Mutating a nanobody against a bacterial toxin

The surface this nanobody covers takes in the N-terminal stretch of its target, a bacterial toxin, and neighbouring strands that carry both hydrophobic and acidic side chains.

Target sequence: MKVKYFDWNREKSVLLKKKRGVSFEELVNVIIEGGLLDIIDHPNKEKFSNQQVFVIEFDDYIYLIPFVEDKEKYFLKTLYPSRKMTKIYLIERRKK

Starting nanobody: QVKLEESGGGLVQAGGSLRLSCAASERLFILASIAWFRQAPGAEREFVAVIQWATGRTYYADSVKGRFTISRDNAKVTVYLQMNNLKREDTAVYFCAVTSSLTGYDRPEEYDYWGQGTQVTVSS

This is the structural model for those sequences.
């Protein structure tokens, strides 16, 4: 099967680890291990119409990774935790 | 190299139902999508339905929406197409295929591996 790889700016991954406590490397491992809950269009479609977003469960919280895709790879743009998506995916969808 | 094997095709009366299966020979890439396409004689391959392996998210062609359901069994590495309320225009060879493209899921050229196809014939 033709498989795409994950890629990102390495310096940004280091910065995100310092600023937000999580790196791209850590969240890619979470995706591979089954922590990917959804793939959605970027909520700011006017500014980022060509981006989709990975919705990832990590450490009881939702992280979002906007990305773009080409023939070879998924290129990760940034990552951030989301209180709103944590409520939607981990609380509201899991309640009876 | 992944191999795909379709089954479940056959002859059915209009208004009837069939369930197709597509078994993969090995585990799929986590971001793979598995789709059904169909091809009537003399026509191009037409997108039917797709499921994202990791998330279970699905998309359908308008012509089958509400009548067909795609689903998966992770343990068996198998995708199903439940086809209800079949019509004569659903007559075709049905193919399953796999891609790593997240945005090109409805384009046959994005798919690298295809099953051999299974015939579905809907009689009046």
């Amino acid at each position: 099967m033709k498989v795409k790889y994950f890629d990102w700016n390495r310096e940004k991954s280091v910065l995100l680890k310092k600023k937000r406590g999580v790196s791209f490397e850590e969240l890619v491992n979470v995706i591979i291990e089954g922590g990917l809950l959804d793939i959605i269009d970027h909520p700011n479609k006017e500014k980022f119409s060509n981006q989709q977003v990975f919705v990832i469960e990590f450490d009881d919280y939702i992280y979002l990774i906007p990305f773009v895709e080409d023939k070879e790879k998924y290129f990760l743009k940034t990552l951030y935790p989301s209180r709103k998506m944590t409520k939607i995916y981990l609380i509201e969808r899991r309640k009876k | 190299q992944v191999k795909l094997e379709e089954s479940g095709g056959g002859l059915v009366q209009a208004g009837g139902s069939l369930r197709l299966s597509c078994a993969a020979s090995e585990r799929l890439f986590i971001l793979a999508s598995i789709a059904w396409f169909r091809q009537a004689p003399g026509a191009e391959r037409e997108f039917v339905a797709v499921i994202q392996w990791a998330t279970g998210r699905t998309y359908y062609a308008d012509s089958v929406k509400g009548r067909f359901t795609i689903s998966r069994d992770n343990a068996k590495v198998t995708v199903y197409l439940q086809m209800n309320n079949l019509k004569r225009e659903d007559t075709a060879v049905y193919f399953c295929a796999v891609t790593s493209s997240l945005t090109g899921y409805d384009r046959p050229e994005e798919y690298d591996y295809w099953g051999q196809g299974t015939q579905v014939t809907v009689s009046s």

Every structure and binding outcome here is a computational prediction, and none comes from an assay. Each round mutates the parent, meaning the best design so far. Residues are numbered sequentially along each chain, not by an antibody scheme.

1. Problem: With aspartate in place of Ser101 in CDR3, is the nanobody predicted to bind less well than the parent? Solution: Yes, far less well, so serine stays. Ser101 only grazes the target's Lys4 and Glu69, and the variant cannot be placed reliably on the target. Repulsion from Glu69 may contribute, but so may a simple lack of room.

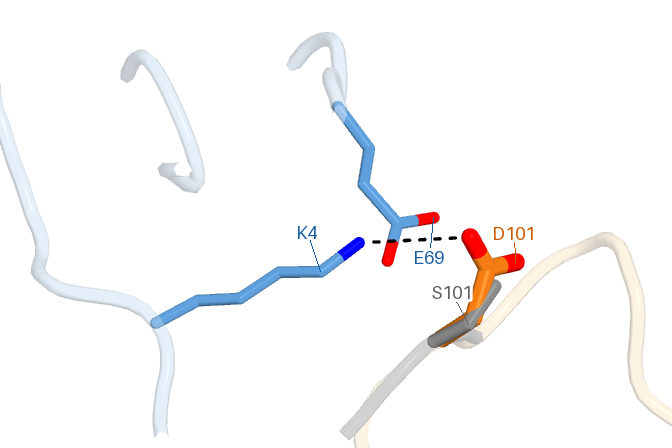
Aspartate in place of Ser101 near Lys4 and Glu69, with the old side chain gray, the new one orange and target residues blue. Only one of the repeated predictions is pictured each time, with dashes for its possible hydrogen bonds; the discussion ignores those that don't recur across predictions.

2. Problem: Does valine in place of Ser101 help or harm predicted binding? Solution: It harms it greatly and is dropped. Again no dependable binding arrangement emerges. Valine is uncharged, so charge cannot explain both results. The position may need a small residue, or serine may support the loop's shape.

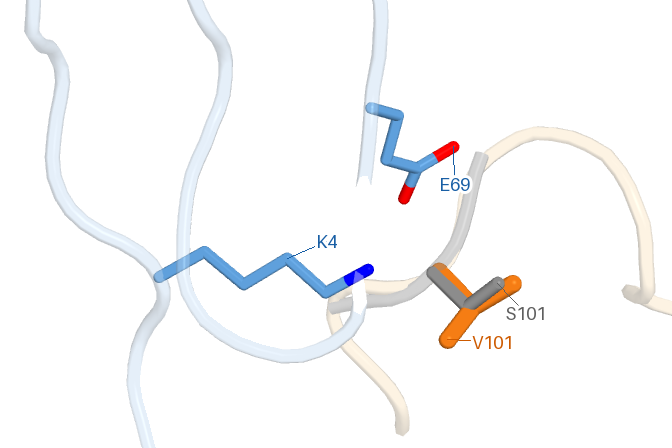
Valine in place of Ser101, near the target's Lys4 and Glu69.

3. Problem: Is modelled binding better with serine in place of Phe29 in CDR1, plus serine for Thr103 and alanine for Asp112 in CDR3? Solution: No, it is worse, and the parent stands. Phe29 lies against the target's Met1, Val3 and Tyr74, whereas serine reaches only Val3. Ser103 loses threonine's hydrogen bonds to the target's Glu69, and Ala112 lets go of its Lys2. All three mutations shed contacts, so none can be singled out.

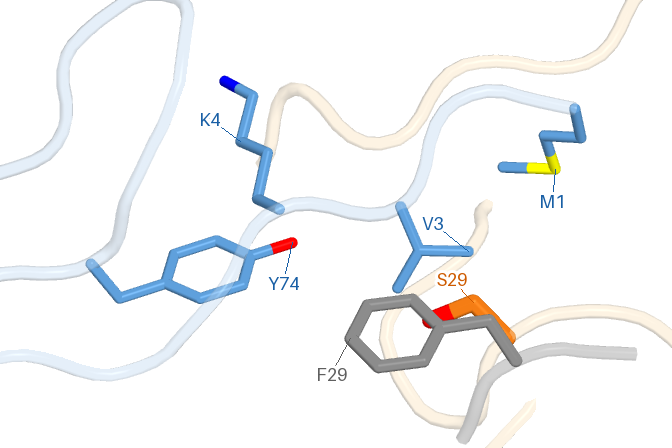
Serine in place of Phe29, with the target's Met1, Val3, Lys4 and Tyr74.

4. Problem: Does valine in place of Tyr113 in CDR3 reduce predicted binding? Solution: No, it increases it, and this variant becomes the parent. Valine gives up tyrosine's hydrogen bond to the backbone of the target's Met1 but still touches that residue. The nanobody's Gln1 now bonds to that backbone, while its Asp112 meets Met1 and bonds to the backbone of the target's Lys2. The smaller side chain seems to let its neighbours close around the target's N-terminus.

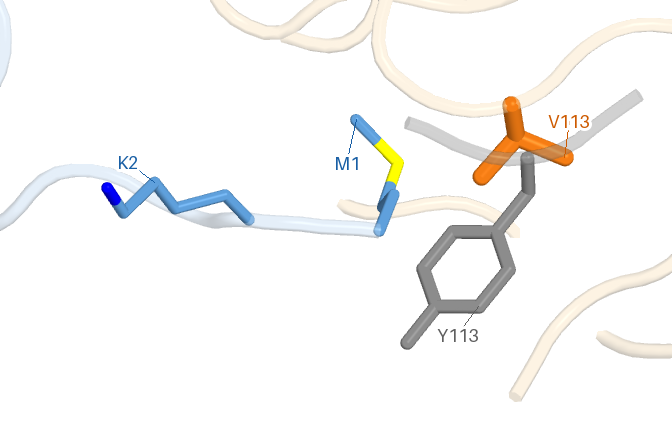
Valine in place of Tyr113, beside the target's Met1 and Lys2.

5. Problem: With alanine in place of Asp112, now on its own, is the nanobody expected to bind less well? Solution: Yes, far less well, so aspartate is kept. Alanine has no carboxylate to bond with the target's Lys2 backbone, and it leaves Met1 too. The nanobody's Val2 also parts from Met1, and its Thr103 from the target's Gln52. Aspartate probably helps pin the N-terminus in position.

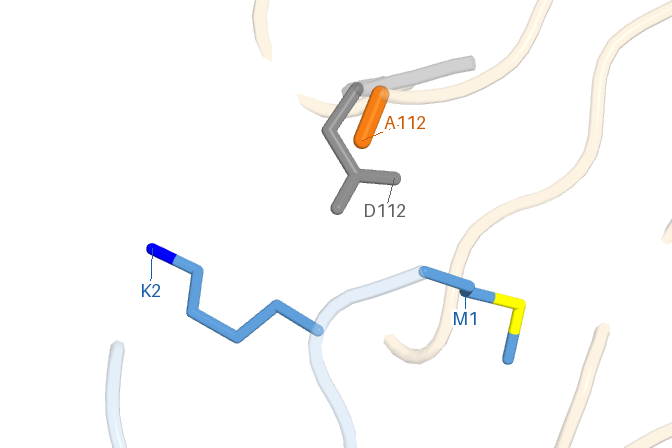
Alanine in place of Asp112, with the target's Met1 and Lys2.

6. Problem: Do asparagine in place of the nanobody's Gln52 in CDR2, asparagine for Ser100 in CDR3 and serine for Thr103 help or harm modelled binding? Solution: Together they harm it, and none is kept. The shorter Asn52 only skims the target's Ile39. Ser103 keeps the bonds to Glu69 but loses the target's Gln52. Asn100 preserves serine's contacts and adds the target's Met1, while the nanobody's Gln1 loses its bond there. The cost cannot be assigned to any one mutation.

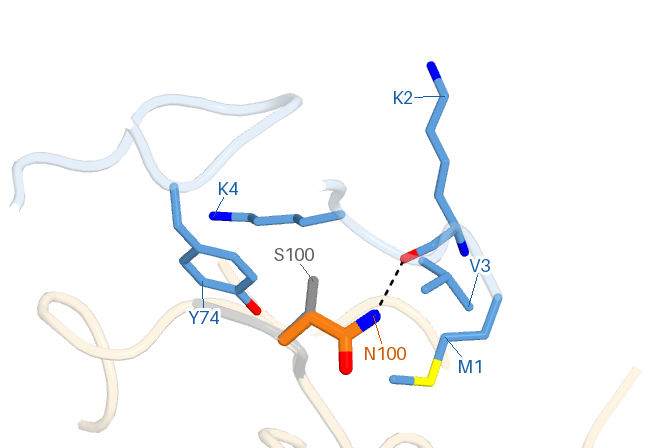
Asparagine in place of Ser100, with the target's Met1 through Lys4 and Tyr74.

7. Problem: Is predicted binding better with phenylalanine in place of Val113? Solution: No, it is far worse, and valine remains. The ring still touches the target's Met1, but the nanobody's Asp112 no longer does, and its Gln52 leaves the target's Ile39. Since valine also outperforms tyrosine, an aromatic ring here probably crowds out useful neighbouring contacts.

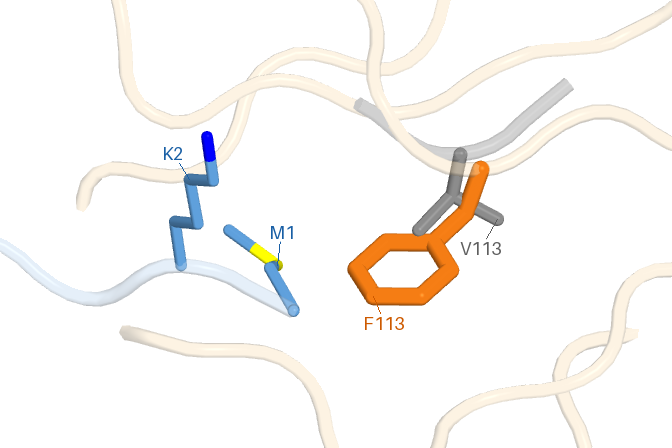
Phenylalanine in place of Val113, beside the target's Met1 and Lys2.

8. Problem: Do aspartate in place of Phe29, methionine for Leu31 in CDR1 and alanine for Val113 reduce computed binding? Solution: Yes, sharply, and the set is discarded. The nanobody shifts on the target. Asp29 gains hydrogen bonds to the target's Tyr74 and Lys4 backbone, while Met31 trades the target's Phe6 and Phe54 for Ile39 and Phe67. Ala113 and the nanobody's first two residues lose the target's Met1. The new bonds apparently fail to make up for the combined disruption.

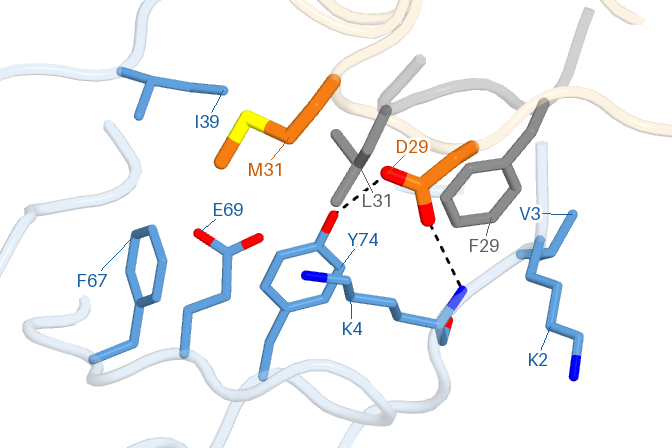
Methionine in place of Leu31 and aspartate in place of Phe29, with target residues including Lys4, Ile39, Phe67 and Tyr74.

9. Problem: With phenylalanine in place of Ile30 in CDR1, is the nanobody predicted to bind less well? Solution: No, about as well, and the parent is retained. Isoleucine merely brushes the target's Ile31, whereas the ring rests against its Phe6, Ile31 and Ile32. The chemistry looks well matched, and the contacts do not explain why it brings no clear gain.

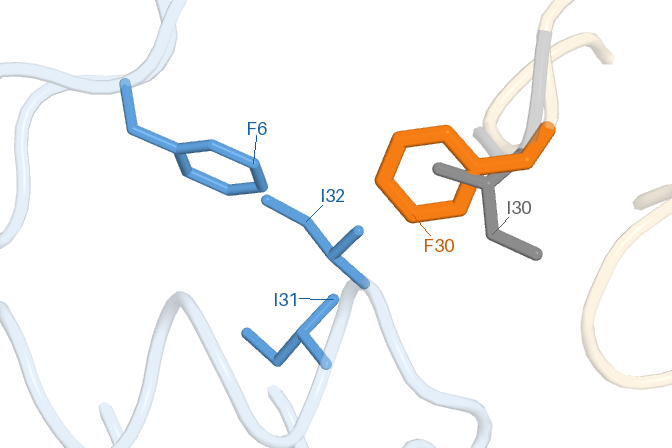
Phenylalanine in place of Ile30, with the target's Phe6, Ile31 and Ile32.

10. Problem: Do valine in place of Ala54 in CDR2, plus alanine for Ser100 and isoleucine for Leu102 in CDR3, help or harm predicted binding? Solution: They help, and all three enter the new parent. Val54, like alanine, hardly reaches the target's Leu36. Ala100 gives up a hydrogen bond to the target's Lys2 but gains nonpolar contact with Val3. Ile102 fills leucine's place among the target's Ile39, Phe54, Phe67 and Tyr74, and the nanobody's Arg57 adds a bond to the Ile39 backbone. A snugger fit is plausible, though the credit belongs to the set.

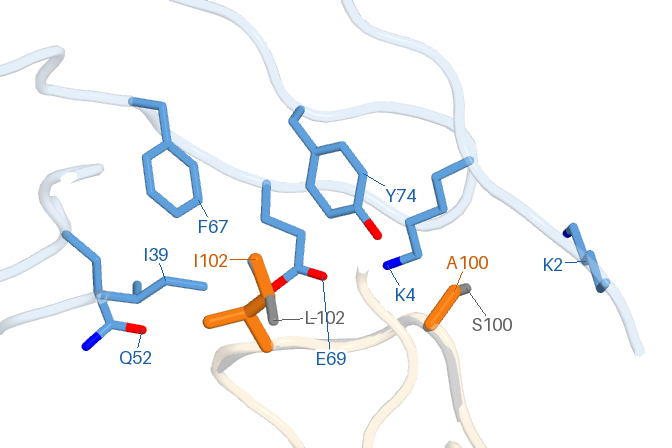
Isoleucine in place of Leu102 and alanine in place of Ser100, with target residues including Lys4, Ile39, Phe67 and Tyr74.

11. Problem: Is modelled binding better with glutamate in place of Leu31? Solution: No, it is far worse, so leucine stays. Leu31 nestles among the target's aromatic Phe6, Phe54 and Tyr74, and with glutamate the complex has no trustworthy model. Burying a charge among those rings would likely cost it contact with water and offer little in return.

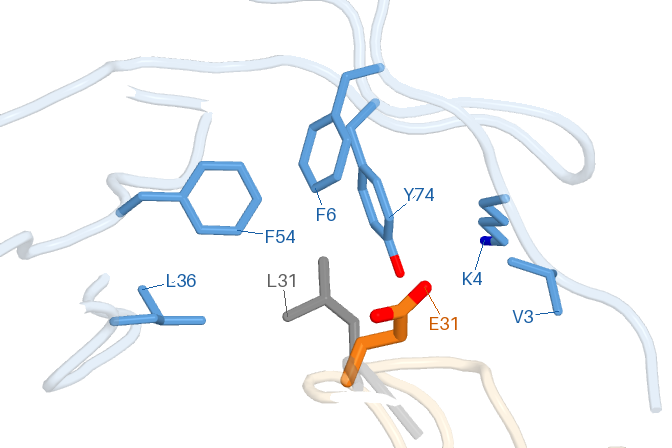
Glutamate in place of Leu31, with target residues including Phe6, Phe54 and Tyr74.

12. Problem: Does leucine in place of Phe29 reduce predicted binding? Solution: Yes, greatly, and it is not adopted. Leucine keeps the target's Val3 but misses Met1 and Tyr74, and the nanobody's Gln1 and Val2 lose Met1 as well. Hydrophobicity alone seems insufficient: the broad, flat ring probably bridges the target's N-terminus and the strand beside it.

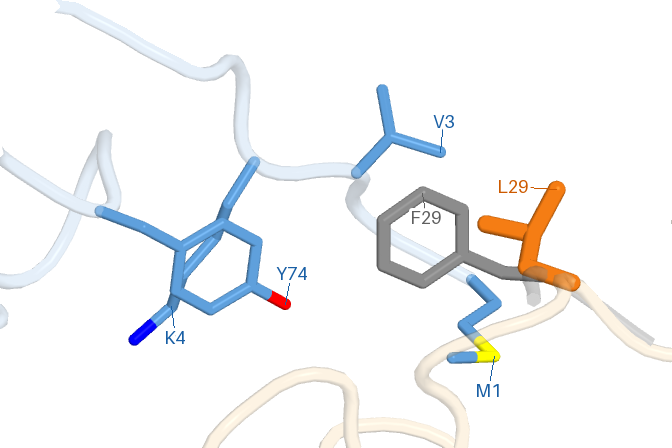
Leucine in place of Phe29, with the target's Met1, Val3, Lys4 and Tyr74.

13. Problem: With phenylalanine in place of Leu31, is the nanobody expected to bind less well? Solution: Yes, far less well, and leucine is kept. The ring retains leucine's aromatic partners and adds the target's Ile31 and Leu36, while the nanobody's Thr55 loses the target's Leu37. The extra bulk may nudge CDR2 aside, suggesting that this site selects for shape as well as nonpolar character.

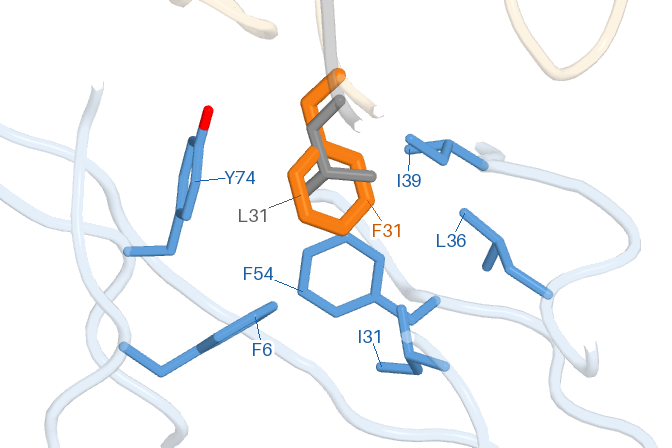
Phenylalanine in place of Leu31, with the target's Phe6, Ile31, Leu36, Ile39, Phe54 and Tyr74.

14. Problem: Does tyrosine in place of Asp112 help or harm computed binding? Solution: It harms it, and the parent stands. Tyrosine leans on the target's Lys2 but loses the backbone hydrogen bond and the contact with Met1. The nanobody's Gln1 and Val2 release Met1 too. A large ring appears to be a poor substitute for a short, well-placed hydrogen-bond acceptor.

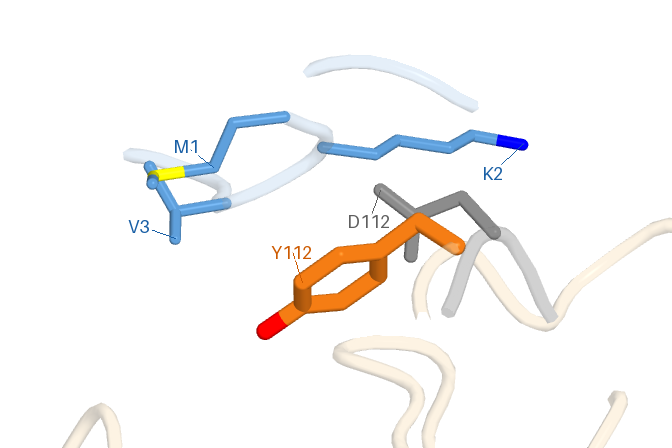
Tyrosine in place of Asp112, with the target's Met1, Lys2 and Val3.

15. Problem: Is predicted binding better with leucine in place of Ala32 in CDR1, isoleucine for Thr55 in CDR2 and arginine for Val98 in CDR3? Solution: No, it is far worse, and all three are dropped. Leu32 and Arg98 still meet the target's Met1, but Ile55 leaves its Leu36, Leu37 and Asp38 for Ile39. The nanobody's Phe29 loses the target's Val3 and Tyr74. Crowding around Met1 is one possible cause and the change in CDR2 another.

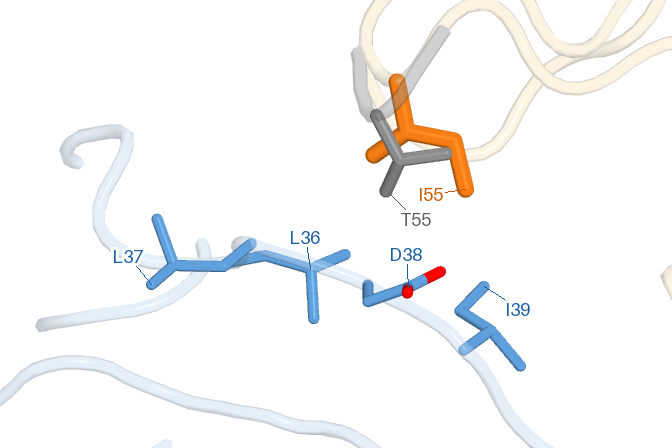
Isoleucine in place of Thr55, with the target's Leu36, Leu37, Asp38 and Ile39.

16. Problem: Do asparagine in place of the nanobody's Gln52, arginine for Thr99 in CDR3 and serine for Thr103 reduce modelled binding? Solution: Yes, severely, so the parent is unchanged. In the parent, Gln52 touches the target's Ile39, Thr99 grazes Met1 and Thr103 bonds to Glu69. The variant cannot be positioned with any certainty. Asn52 and Ser103 allowed a modelled complex in round 6, which casts suspicion on the bulky, charged Arg99, but the backgrounds differ and it is not tested alone.

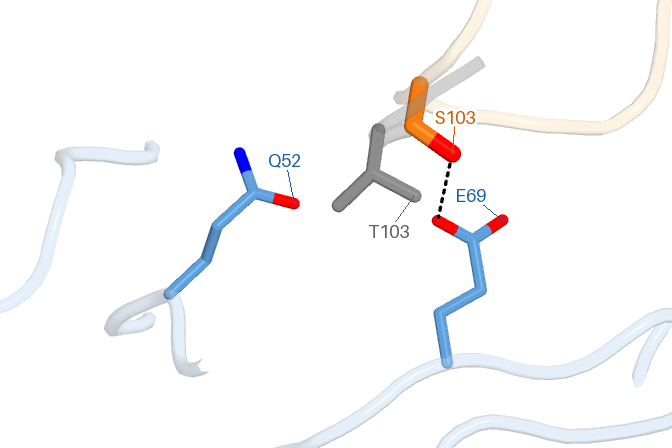
Serine in place of Thr103, with the target's Gln52 and Glu69.

17. Problem: With glycine in place of Asp112, is the nanobody predicted to bind less well? Solution: Yes, less well, and aspartate stays. Glycine makes no lasting contact with the target, and the nanobody's Val2 slips off the target's Met1. Alanine, tyrosine and glycine all lack the bond to the target's Lys2 backbone, which suggests that this bond matters more than size.

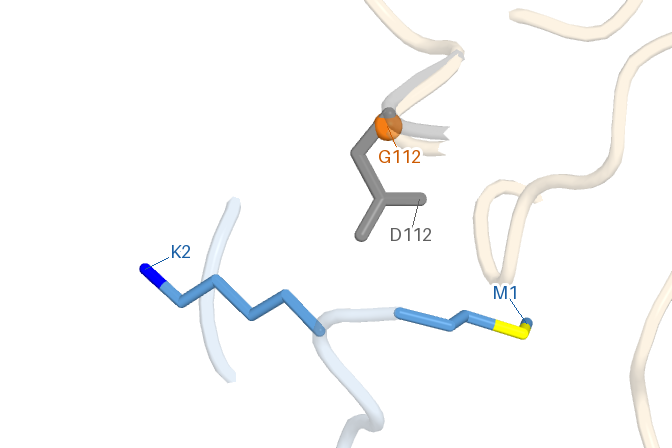
Glycine in place of Asp112, with the target's Met1 and Lys2.

The best design overall comes from round 10 and carries Val54, Ala100, Ile102 and Val113. It is predicted to bind far better than the starting nanobody, and its interface is modelled with confidence.

Final nanobody: QVKLEESGGGLVQAGGSLRLSCAASERLFILASIAWFRQAPGAEREFVAVIQWVTGRTYYADSVKGRFTISRDNAKVTVYLQMNNLKREDTAVYFCAVTASITGYDRPEEYDVWGQGTQVTVSS

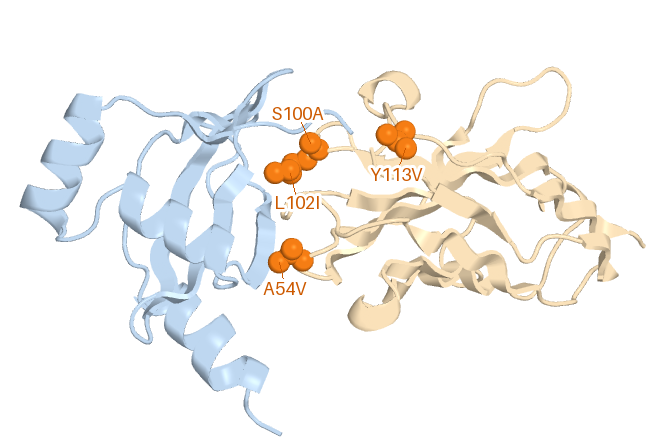
The final complex, with the target pale blue, the nanobody pale orange and the side chains that differ from the start as orange spheres.

What does this target want from a binder? The predictions favor a close wrap around its N-terminus. Nanobody residues Gln1, Val2, Ala32 and Val98 surround the target's Met1, helped by a compact valine at 113, an aromatic ring at 29 and an aspartate at 112 that bonds to the target's Lys2 backbone.

On the target's hydrophobic strands, they favor branched aliphatic side chains: leucine at 31 against Phe6, Phe54 and Tyr74, and isoleucine or leucine at 102 against Ile39, Phe54, Phe67 and Tyr74. Serine is preferred at 101, beside a small residue at 100. The final model also has Thr103 bonding to the target's Glu69, Thr55 resting on its Leu36 to Asp38 stretch and Arg57 forming a salt bridge with Asp38, though none of these is tested alone and Arg57 lies near the target's like-charged Arg93.

The predictions disfavor charge or an aromatic ring at 31, rings at 113, aspartate or valine at 101, and the loss of Phe29 or Asp112. As the phenylalanines at 30 and 31 show, touching more of the target does not by itself improve predicted binding.